# A nanobody against an octopus dynein light chain

The target is a dynein light chain from octopus.

Target sequence: MAEPTEKKEAEQKAALPGYALVKYSDMVPEMKTETLELVIVACEKFVDNNELAARSIKEAMDKKFKGRWHVVVGEGFGFEITYELHKLLYLFFGGNLAILIWNM

Starting nanobody sequence: QVQLQESGGGLVQAGDSLRLSCTTSGSTFSSYLFGWFRQAPGEEREFGASIGITGRTYYADSVKGRFTISRDNAKNTVYLQMNSLKAEDTAVYYCAARYAWVSPGDTRFAYWGQGTQVTVSS

Modelled complex:
């Protein structure tokens, strides 16, 4: 079977803008949409700086929705948390970058 | 529910510049990622350039430095500025769009325009 050429794969990986794949959320629709927009903007702005991306998301969430939000940005982690009902979003950005957002 | 229409193609000479436009209809332009692809006769469609919701851009090596993608959210339009055109840039150029996020059960997929012909003569 033929495999993709090295050049074509590299161009596709380098060229694709990150998009978000939501794995799980119980947020109401308006909150979910606004949170996703904040996440995507932060991840596009702070490429290769997970700490700044997480800080940016948390600050925006604390301001917009009030409360104490928590954010993890990284690769290759599992989680198990207690969170306030309707205040959880878990997604992947750009394939490998996981973002976990909750209120408690 | 995005419809895309390319314009601005034509016949130019090597070394010339040309600007393509992609006008969208439908809602939520600002939540879409856009790209330009091209297809020469008898070849597979290939990636040229793309632009994210914040304006971050990506380019294929074959056009990097010569092509510039941009977006104007107020006009619902994406542009491709093509400079220093070469004969090998001859192709049908397609605008494409993809929603910036997907959820389980979401069927939003890439949308394609009908294409605009660019012909570069030597």
């Amino acid at each position: 079977m033929a495999e993709p050429t090295e050049k074509k794969e590299a161009e596709q990986k380098a060229a694709l803008p990150g998009y978000a794949l939501v794995k799980y959320s119980d947020m109401v629709p308006e909150m979910k949409t606004e949170t996703l927009e904040l996440v995507i903007v932060a991840c596009e702005k702070f490429v290769d700086n997970n700490e700044l991306a997480a800080r940016s998301i948390k600050e925006a969430m604390d301001k917009k929705f009030k409360g104490r939000w928590h954010v993890v940005v990284g690769e290759g982690f599992g989680f198990e948390i207690t969170y306030e009902l309707h205040k959880l979003l878990y997604l992947f950005f750009g394939g490998n970058l996981a973002i976990l957002i909750w209120n408690m | 529910q995005v419809q895309l229409q390319e314009s601005g193609g034509g016949l130019v000479q090597a070394g010339d510049s040309l600007r393509l436009s992609c006008t969208t209809s439908g809602s939520t332009f600002s939540s879409y990622l856009f790209g330009w692809f091209r297809q020469a006769p008898g070849e597979e469609r290939e990636f040229g350039a793309s632009i994210g919701i914040t304006g971050r851009t990506y380019y294929a090596d074959s056009v990097k430095g010569r092509f510039t993608i941009s977006r104007d959210n107020a006009k619902n339009t994406v542009y491709l500025q093509m400079n220093s055109l070469k004969a090998e840039d001859t192709a049908v150029y397609y605008c494409a769009a993809r929603y910036a996020w997907v959820s389980p059960g979401d069927t939003r997929f890439a949308y394609w325009g009908q294409g605009t012909q660019v012909t570069v003569s030597s």

The structures come from a prediction model, and the effect of each change is computed by comparing how that model rates the interfaces; nothing here is measured in a laboratory.

## 1. p.Ser103Pro

Ser103 sits in CDR3 of the binder, where it hydrogen-bonds to Lys32 on a helix of the target. The change replaces this small, polar residue with proline, which has no hydroxyl group.

Predicted affinity is much lower for the mutant, so the starting design remains the template. The model does not settle on a trustworthy placement for the mutant, which leaves the contacts of Pro103 unknown. A likely contributor is the missing hydroxyl: proline's side chain cannot form a hydrogen bond with Lys32.

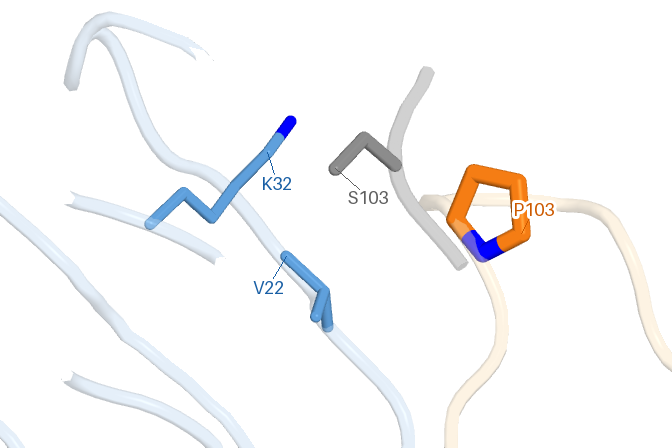
Close-up of p.Ser103Pro, with the old side chain in gray, the new one in orange and the target's Val22 and Lys32 in blue. Throughout, dashed lines are the polar contacts of just the one model drawn; the text counts only contacts that most of the models share.

## 2. p.Ile53Thr

Ile53 belongs to CDR2. Its greasy side chain rests against the target's Ile40, while its backbone hydrogen-bonds to the target's Glu44. Threonine is smaller and carries a hydroxyl.

The mutant does not become the template, because its predicted affinity is much lower. No reliable binding arrangement emerges for it, so the fate of both contacts is uncertain. The loss of hydrophobic surface facing Ile40 probably matters, since threonine offers less of it and adds a polar group.

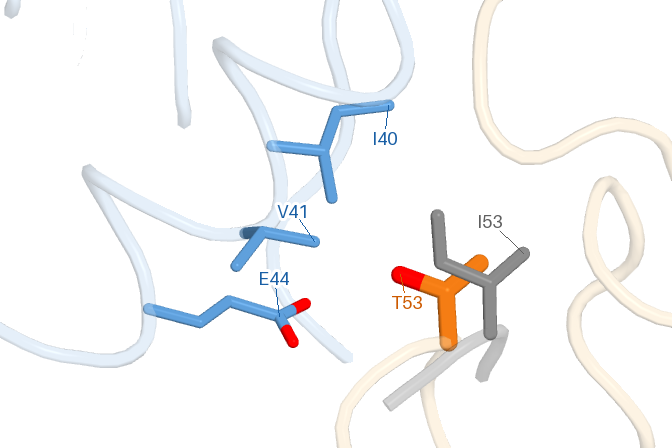
Close-up of p.Ile53Thr, with the target's Ile40, Val41 and Glu44.

## 3. p.Leu33Tyr

Leu33, in CDR1, packs against Pro17 in a loop of the target. The change puts a larger, aromatic side chain with a hydroxyl in its place.

Compared with the template, the mutant has lower predicted affinity, and the template stays as it is. The model is again unsure how the two proteins fit together, so there are no dependable new contacts to describe. Tyrosine's extra bulk may be hard to accommodate where leucine fits.

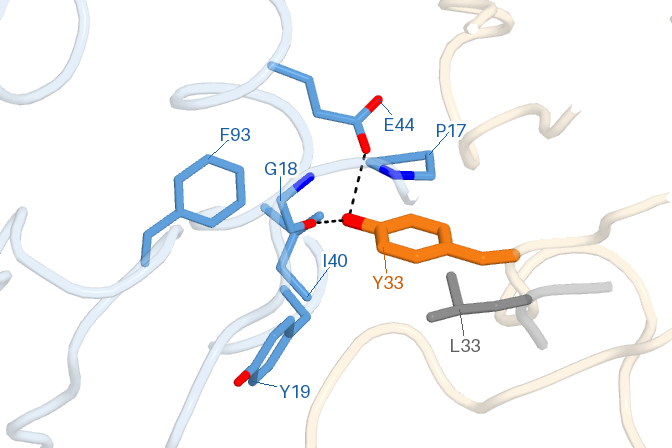
Close-up of p.Leu33Tyr, with the target's Pro17, Gly18, Tyr19, Ile40, Glu44 and Phe93.

## 4. p.Thr54Lys

Thr54 is next to Ile53 in CDR2. It packs against the target's Val41 and Glu44, and it hydrogen-bonds to Glu44 through both its side chain and its backbone. Lysine is much longer and carries a positive charge, opposite to that of Glu44.

Predicted affinity is much lower, and the template is unchanged. The mutant's placement is too uncertain to show whether Lys54 reaches Glu44 at all. Probably the compact, hydroxyl-bearing side chain suits this spot better than a long one, and opposite charge does not make up the difference.

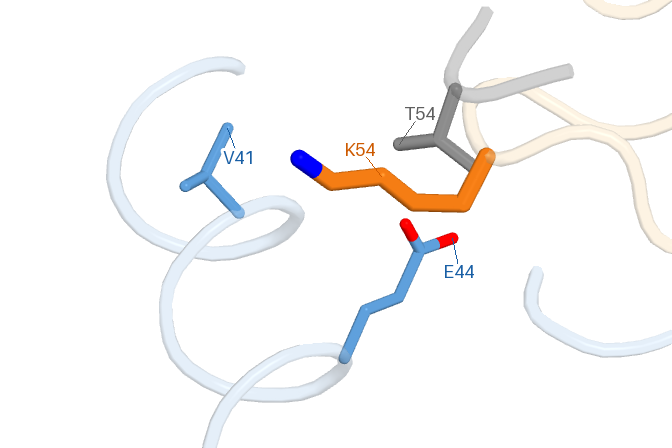
Close-up of p.Thr54Lys, with the target's Val41 and Glu44.

## 5. p.Tyr58Phe/p.Pro104Ser

Two changes come together here. Tyr58, in CDR2, packs against the target's Pro17, and phenylalanine keeps its ring but drops the hydroxyl. Pro104, in CDR3, packs against Val22 on a strand of the target, and serine is smaller and polar.

Predicted affinity is essentially unchanged, and the pair is not carried forward. The binder shifts on the target. Phe58 now packs against Ala15, Leu16 and Pro17, whereas Ser104 makes only marginal contact with Leu21. Elsewhere, Ile53 gains contact with Glu37, Thr107 with Tyr19 and Phe109 with Leu16, but the backbone hydrogen bond from Thr54 to Glu44 disappears, as does the packing of Trp101 on Ile40. Gains and losses may offset each other, but the effect of each change cannot be separated.

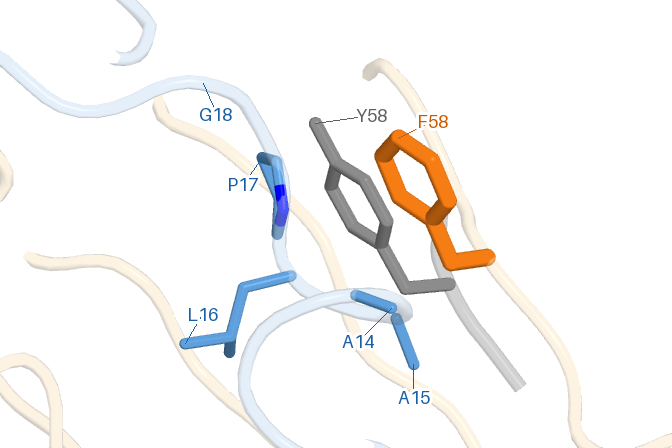
Close-up of p.Tyr58Phe, with the target's Ala14, Ala15, Leu16, Pro17 and Gly18.

## 6. p.Ser31Arg

Ser31 lies in CDR1 and comes only marginally close to Glu37, a negatively charged residue on a target helix. The change introduces a long, positively charged side chain.

This mutant has much higher predicted affinity and becomes the new template. Arg31 forms a salt bridge with Glu37, which is the likely main reason: a weak contact gives way to a pairing of opposite charges. Other contacts move too, as the binder's Phe109 now packs against the target's Glu9 and Leu33 no longer packs against Pro17.

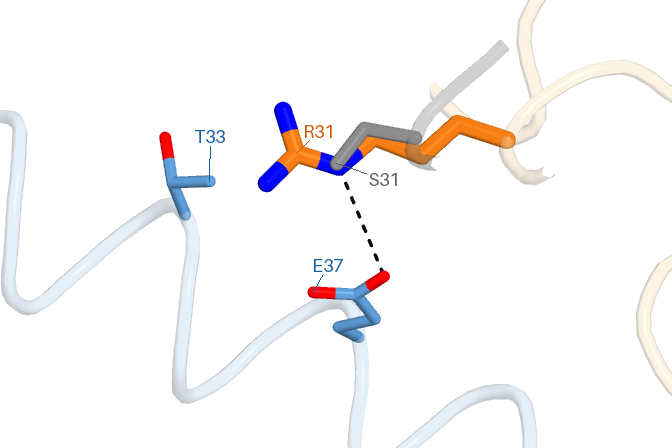
Close-up of p.Ser31Arg, with the target's Thr33 and Glu37.

## 7. p.Leu33Ala/p.Phe109Trp

In the template that carries Arg31, Leu33 packs against the target's Tyr19, and Phe109 in CDR3 packs against Thr5 and Glu9. One change trims Leu33 to alanine; the other enlarges Phe109 to tryptophan.

The double mutant has much lower predicted affinity, so neither change is kept. Its pose is not reliable enough to assign contacts to Ala33 or Trp109. Alanine offers less hydrophobic surface than leucine, which could weaken the packing on Tyr19, but the share of the drop due to each change remains unknown.

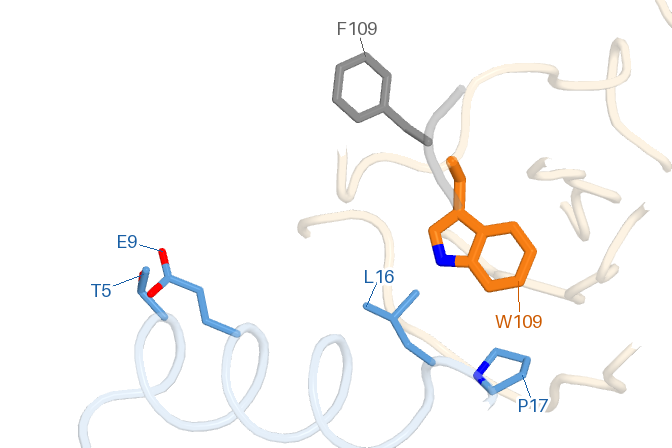
Close-up of p.Phe109Trp, with the target's Thr5, Glu9, Leu16 and Pro17.

## 8. p.Arg31Gln

This change returns to CDR1, where Arg31 makes its salt bridge with the target's Glu37. Glutamine is also polar and can form hydrogen bonds, but it carries no charge.

Predicted affinity is much lower than the template's, and Arg31 stays. Gln31 still hydrogen-bonds to Glu37, so contact survives while the charge pairing does not. That suggests the positive charge itself is important here. The binder also shifts, losing the packing of Phe37 on Ala15 and of Phe109 on Glu9, along with the backbone hydrogen bond from Ile53 to Glu44, and these losses may add to the effect.

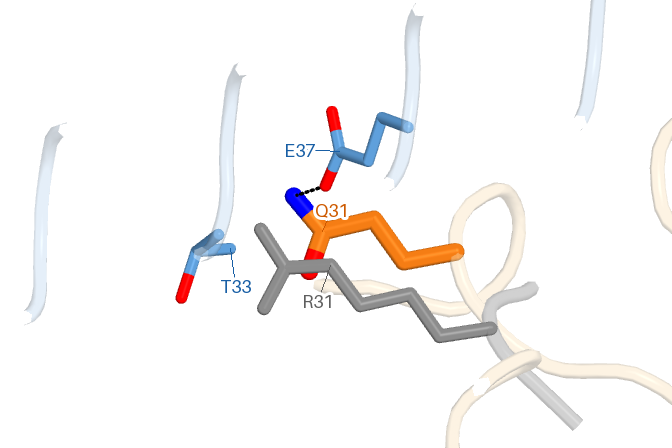
Close-up of p.Arg31Gln, with the target's Thr33 and Glu37.

## 9. p.Trp101Tyr

Trp101 reaches from CDR3 to a broad patch of the target, packing against Ala20, Thr33, Leu36 and Ile40. Tyrosine is also aromatic, but it is smaller and has a hydroxyl.

With tyrosine in place, predicted affinity is much lower and the template does not change. The model gives no dependable position for the mutant, so which contacts Tyr101 might keep is unclear. The likely reason is size: a smaller ring system has less surface with which to cover the patch.

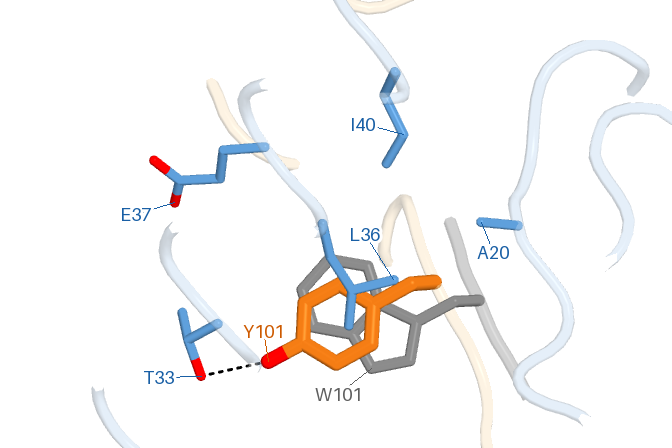
Close-up of p.Trp101Tyr, with the target's Ala20, Thr33, Leu36, Glu37 and Ile40.

## 10. p.Arg108Leu

Arg108 is in CDR3 but has no steady contact with the target. The change swaps its long, positively charged side chain for a shorter, hydrophobic one.

Predicted affinity is higher, and the mutant becomes the template, now with Arg31 and Leu108. Yet Leu108 has no steady contact with the target either, and the only other difference seen is a loss, that of Phe109 packing on the target's Glu9. The contacts therefore do not explain the gain.

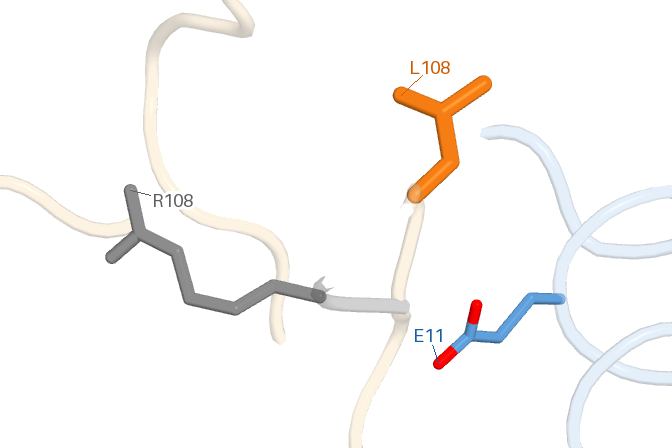
Close-up of p.Arg108Leu, with the old binder laid onto the new pose and the target's Glu11 shown.

## 11. p.Ile53Asn

In the current template, Ile53 packs against the target's Ile40 and Val41, and its backbone hydrogen-bonds to Glu44. Asparagine replaces the hydrophobic side chain with a polar one.

The mutant's predicted affinity is much lower, and Ile53 is retained. As with threonine at this position, the model finds no trustworthy placement. Both replacements are more polar than isoleucine, which fits the idea that the side chain facing Ile40 and Val41 needs to be hydrophobic.

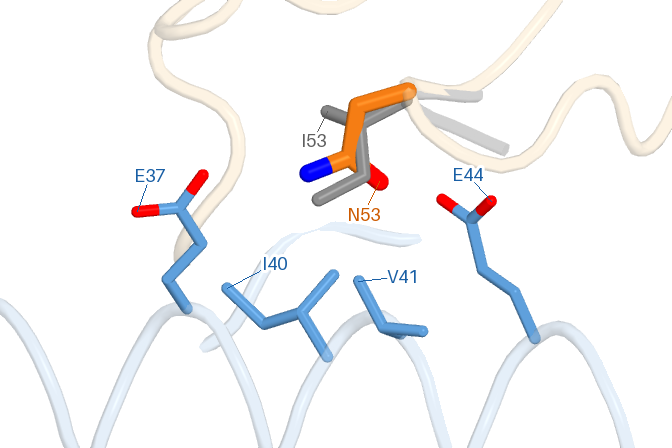
Close-up of p.Ile53Asn, with the mutant laid onto the earlier design's pose and the target's Glu37, Ile40, Val41 and Glu44 shown.

## 12. p.Thr54Ser

Thr54 still packs against the target's Val41 and Glu44 and hydrogen-bonds to Glu44 through side chain and backbone. Serine keeps the hydroxyl but lacks threonine's methyl group.

Here predicted affinity is higher, and Ser54 joins the template. All of the old residue's contacts are preserved. In addition, the side chain of the binder's Arg56 hydrogen-bonds to the backbone of Glu44, and the backbone of its Ala110 hydrogen-bonds to the target's Gln12. The smaller side chain may allow a slightly better fit while its hydroxyl continues to serve Glu44.

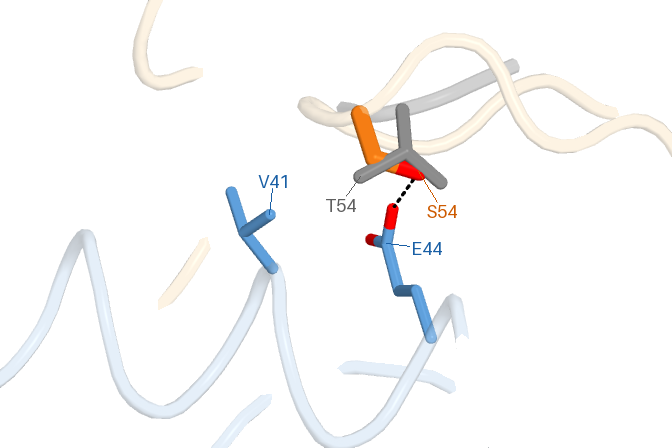
Close-up of p.Thr54Ser, with the target's Val41 and Glu44.

## 13. p.Thr107Ala

Thr107 is a CDR3 residue without steady contact with the target in the current template. Alanine removes its hydroxyl and methyl groups.

Predicted affinity is about the same, and the change is not adopted. Ala107 has no steady target contact either, so the result is consistent with a side chain that plays little direct part in the modelled interface.

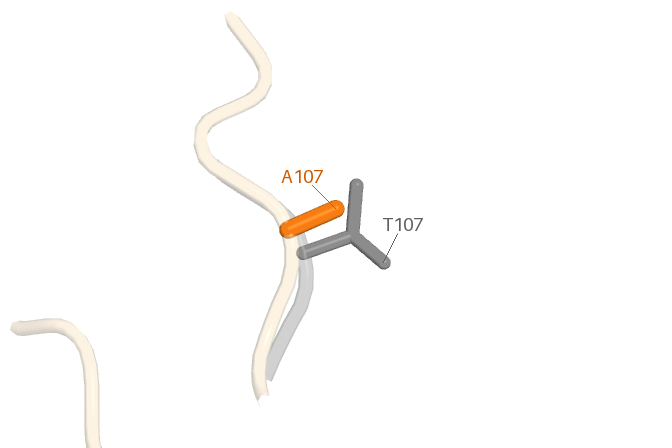
Close-up of p.Thr107Ala, where no target residue is close enough to be drawn.

## 14. p.Pro104Thr

Pro104, seen earlier in a double mutant, is changed alone this time. It packs against the target's Val22, and threonine brings a polar hydroxyl to the same place.

The mutant has lower predicted affinity, leaving Pro104 in the template. Thr104 makes only slight contact with Leu21, and the binder shifts. Leu33 trades Gly18 and Tyr19 for Pro17, Phe47 gains Leu16, Ser50 gains Pro17, and Arg56 loses its packing on Glu44. Losing the nonpolar contact with Val22 is a plausible cause, and the new contacts elsewhere do not appear to compensate.

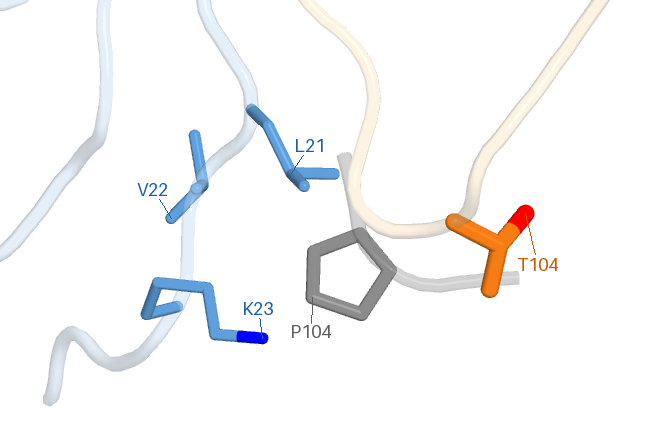
Close-up of p.Pro104Thr, with the target's Leu21, Val22 and Lys23.

## 15. p.Arg98His/p.Phe109Glu

Both changes are in CDR3. The side chain of Arg98 hydrogen-bonds to the backbone of the target's Gln12, Ala15 and Leu16 and packs against Leu16 and Tyr19; histidine is shorter and has an aromatic ring. Phe109 packs against Gln12, and glutamate replaces its ring with a negative charge.

Together they give higher predicted affinity, and both enter the template. His98 packs against Ala14, Ala15, Leu16 and Tyr19 and keeps side-chain hydrogen bonds to the backbone of Ala15 and Leu16. Glu109 has no steady target contact. Leu33 gains Leu16 but loses Gly18, Tyr58 gains Pro17, Arg56 loses its hydrogen bond to the backbone of Glu44, and Trp101 loses Glu37. Histidine's mix of ring and polar groups seems to suit the contacts it makes, but the gain belongs to the pair and cannot be divided.

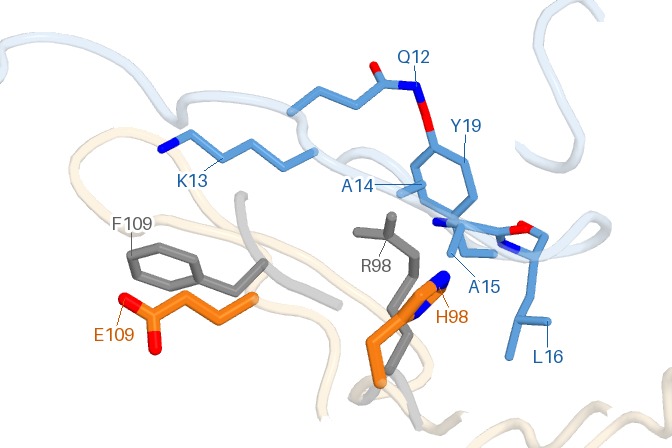
Close-up of p.Arg98His/p.Phe109Glu, with the target's Gln12, Lys13, Ala14, Ala15, Leu16 and Tyr19.

## 16. p.Leu33Arg

Leu33 now packs against the target's Leu16 and Tyr19. Arginine is longer and charged, with the capacity to form several hydrogen bonds.

Predicted affinity is lower, so leucine remains in the template. This happens although Arg33 seems well connected: its side chain hydrogen-bonds to the backbone of Leu16 and Pro17 and packs against Leu16, Gly18 and Tyr19. Arg56 also regains its hydrogen bond to the backbone of Glu44, and Trp101 its packing on Glu37. Placing a charge in a largely nonpolar setting may cost more than these contacts return.

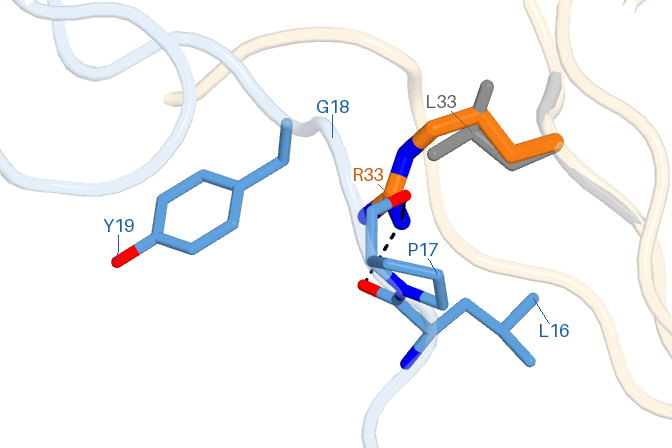
Close-up of p.Leu33Arg, with the old binder laid onto the new pose and the target's Leu16, Pro17, Gly18 and Tyr19 shown.

## 17. p.Ser103Lys

Ser103 still hydrogen-bonds to the target's Lys32. The change substitutes a long side chain with a positive charge, the same charge that Lys32 carries.

The mutant's predicted affinity is lower, and Ser103 stays. Lys103 loses the hydrogen bond and comes only marginally near Val22. Repulsion between two positive charges is a likely reason for the lost contact.

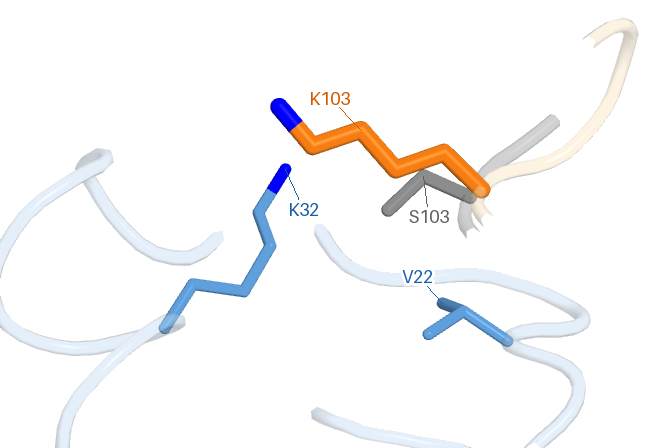
Close-up of p.Ser103Lys, with the target's Val22 and Lys32.

## The best design overall

The best design is the template that emerges from p.Arg98His/p.Phe109Glu. Relative to the start, it carries p.Ser31Arg/p.Thr54Ser/p.Arg98His/p.Arg108Leu/p.Phe109Glu, and its predicted affinity is much higher.

Best design sequence: QVQLQESGGGLVQAGDSLRLSCTTSGSTFSRYLFGWFRQAPGEEREFGASIGISGRTYYADSVKGRFTISRDNAKNTVYLQMNSLKAEDTAVYYCAAHYAWVSPGDTLEAYWGQGTQVTVSS

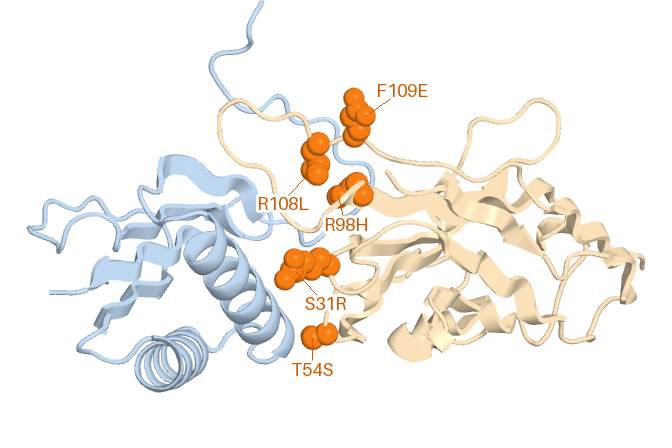
The whole final complex, with the target in pale blue, the binder in pale orange and the side chains that differ from the start as orange spheres.

## What this target wants from a binder

The predictions favor a positive charge at binder position 31, facing the target's Glu37. Arginine does far better there than serine or glutamine, even though glutamine keeps a hydrogen bond.

In CDR2, position 53 favors a hydrophobic side chain against Ile40 and Val41; threonine and asparagine both fare much worse. Position 54 favors a small residue with a hydroxyl for Glu44, with serine ahead of threonine and lysine best avoided.

In CDR3, tryptophan at 101 appears to suit the patch formed by Ala20, Thr33, Leu36 and Ile40, and tyrosine is a poor substitute. Serine at 103 is favored beside Lys32 over proline or lysine. Proline at 104 is favored over threonine near Val22, while the serine result is clouded by its partner change. Ala100 and Val102 pair through their backbones with the target strand at Ala20 and Val22, an arrangement that no change tests directly.

Near the target's loop from Ala14 to Tyr19, leucine at 33 is favored over tyrosine or arginine; alanine was tried only alongside another change. Histidine at 98 and glutamate at 109 are favored as a pair, with their separate merits unknown. Leucine at 108 is favored over arginine, and in the best design it packs against Ala14 and Tyr19, although it had no steady contact when it was introduced.

Overall, the predictions favor matching charge at Glu37, hydrophobic side chains over the nonpolar patches, and small hydroxyl-bearing residues beside Glu44 and Lys32. They disfavor polar replacements at position 53 and long charged ones at 33, 54 and 103, and they caution against assuming that additional contacts alone mean higher predicted affinity.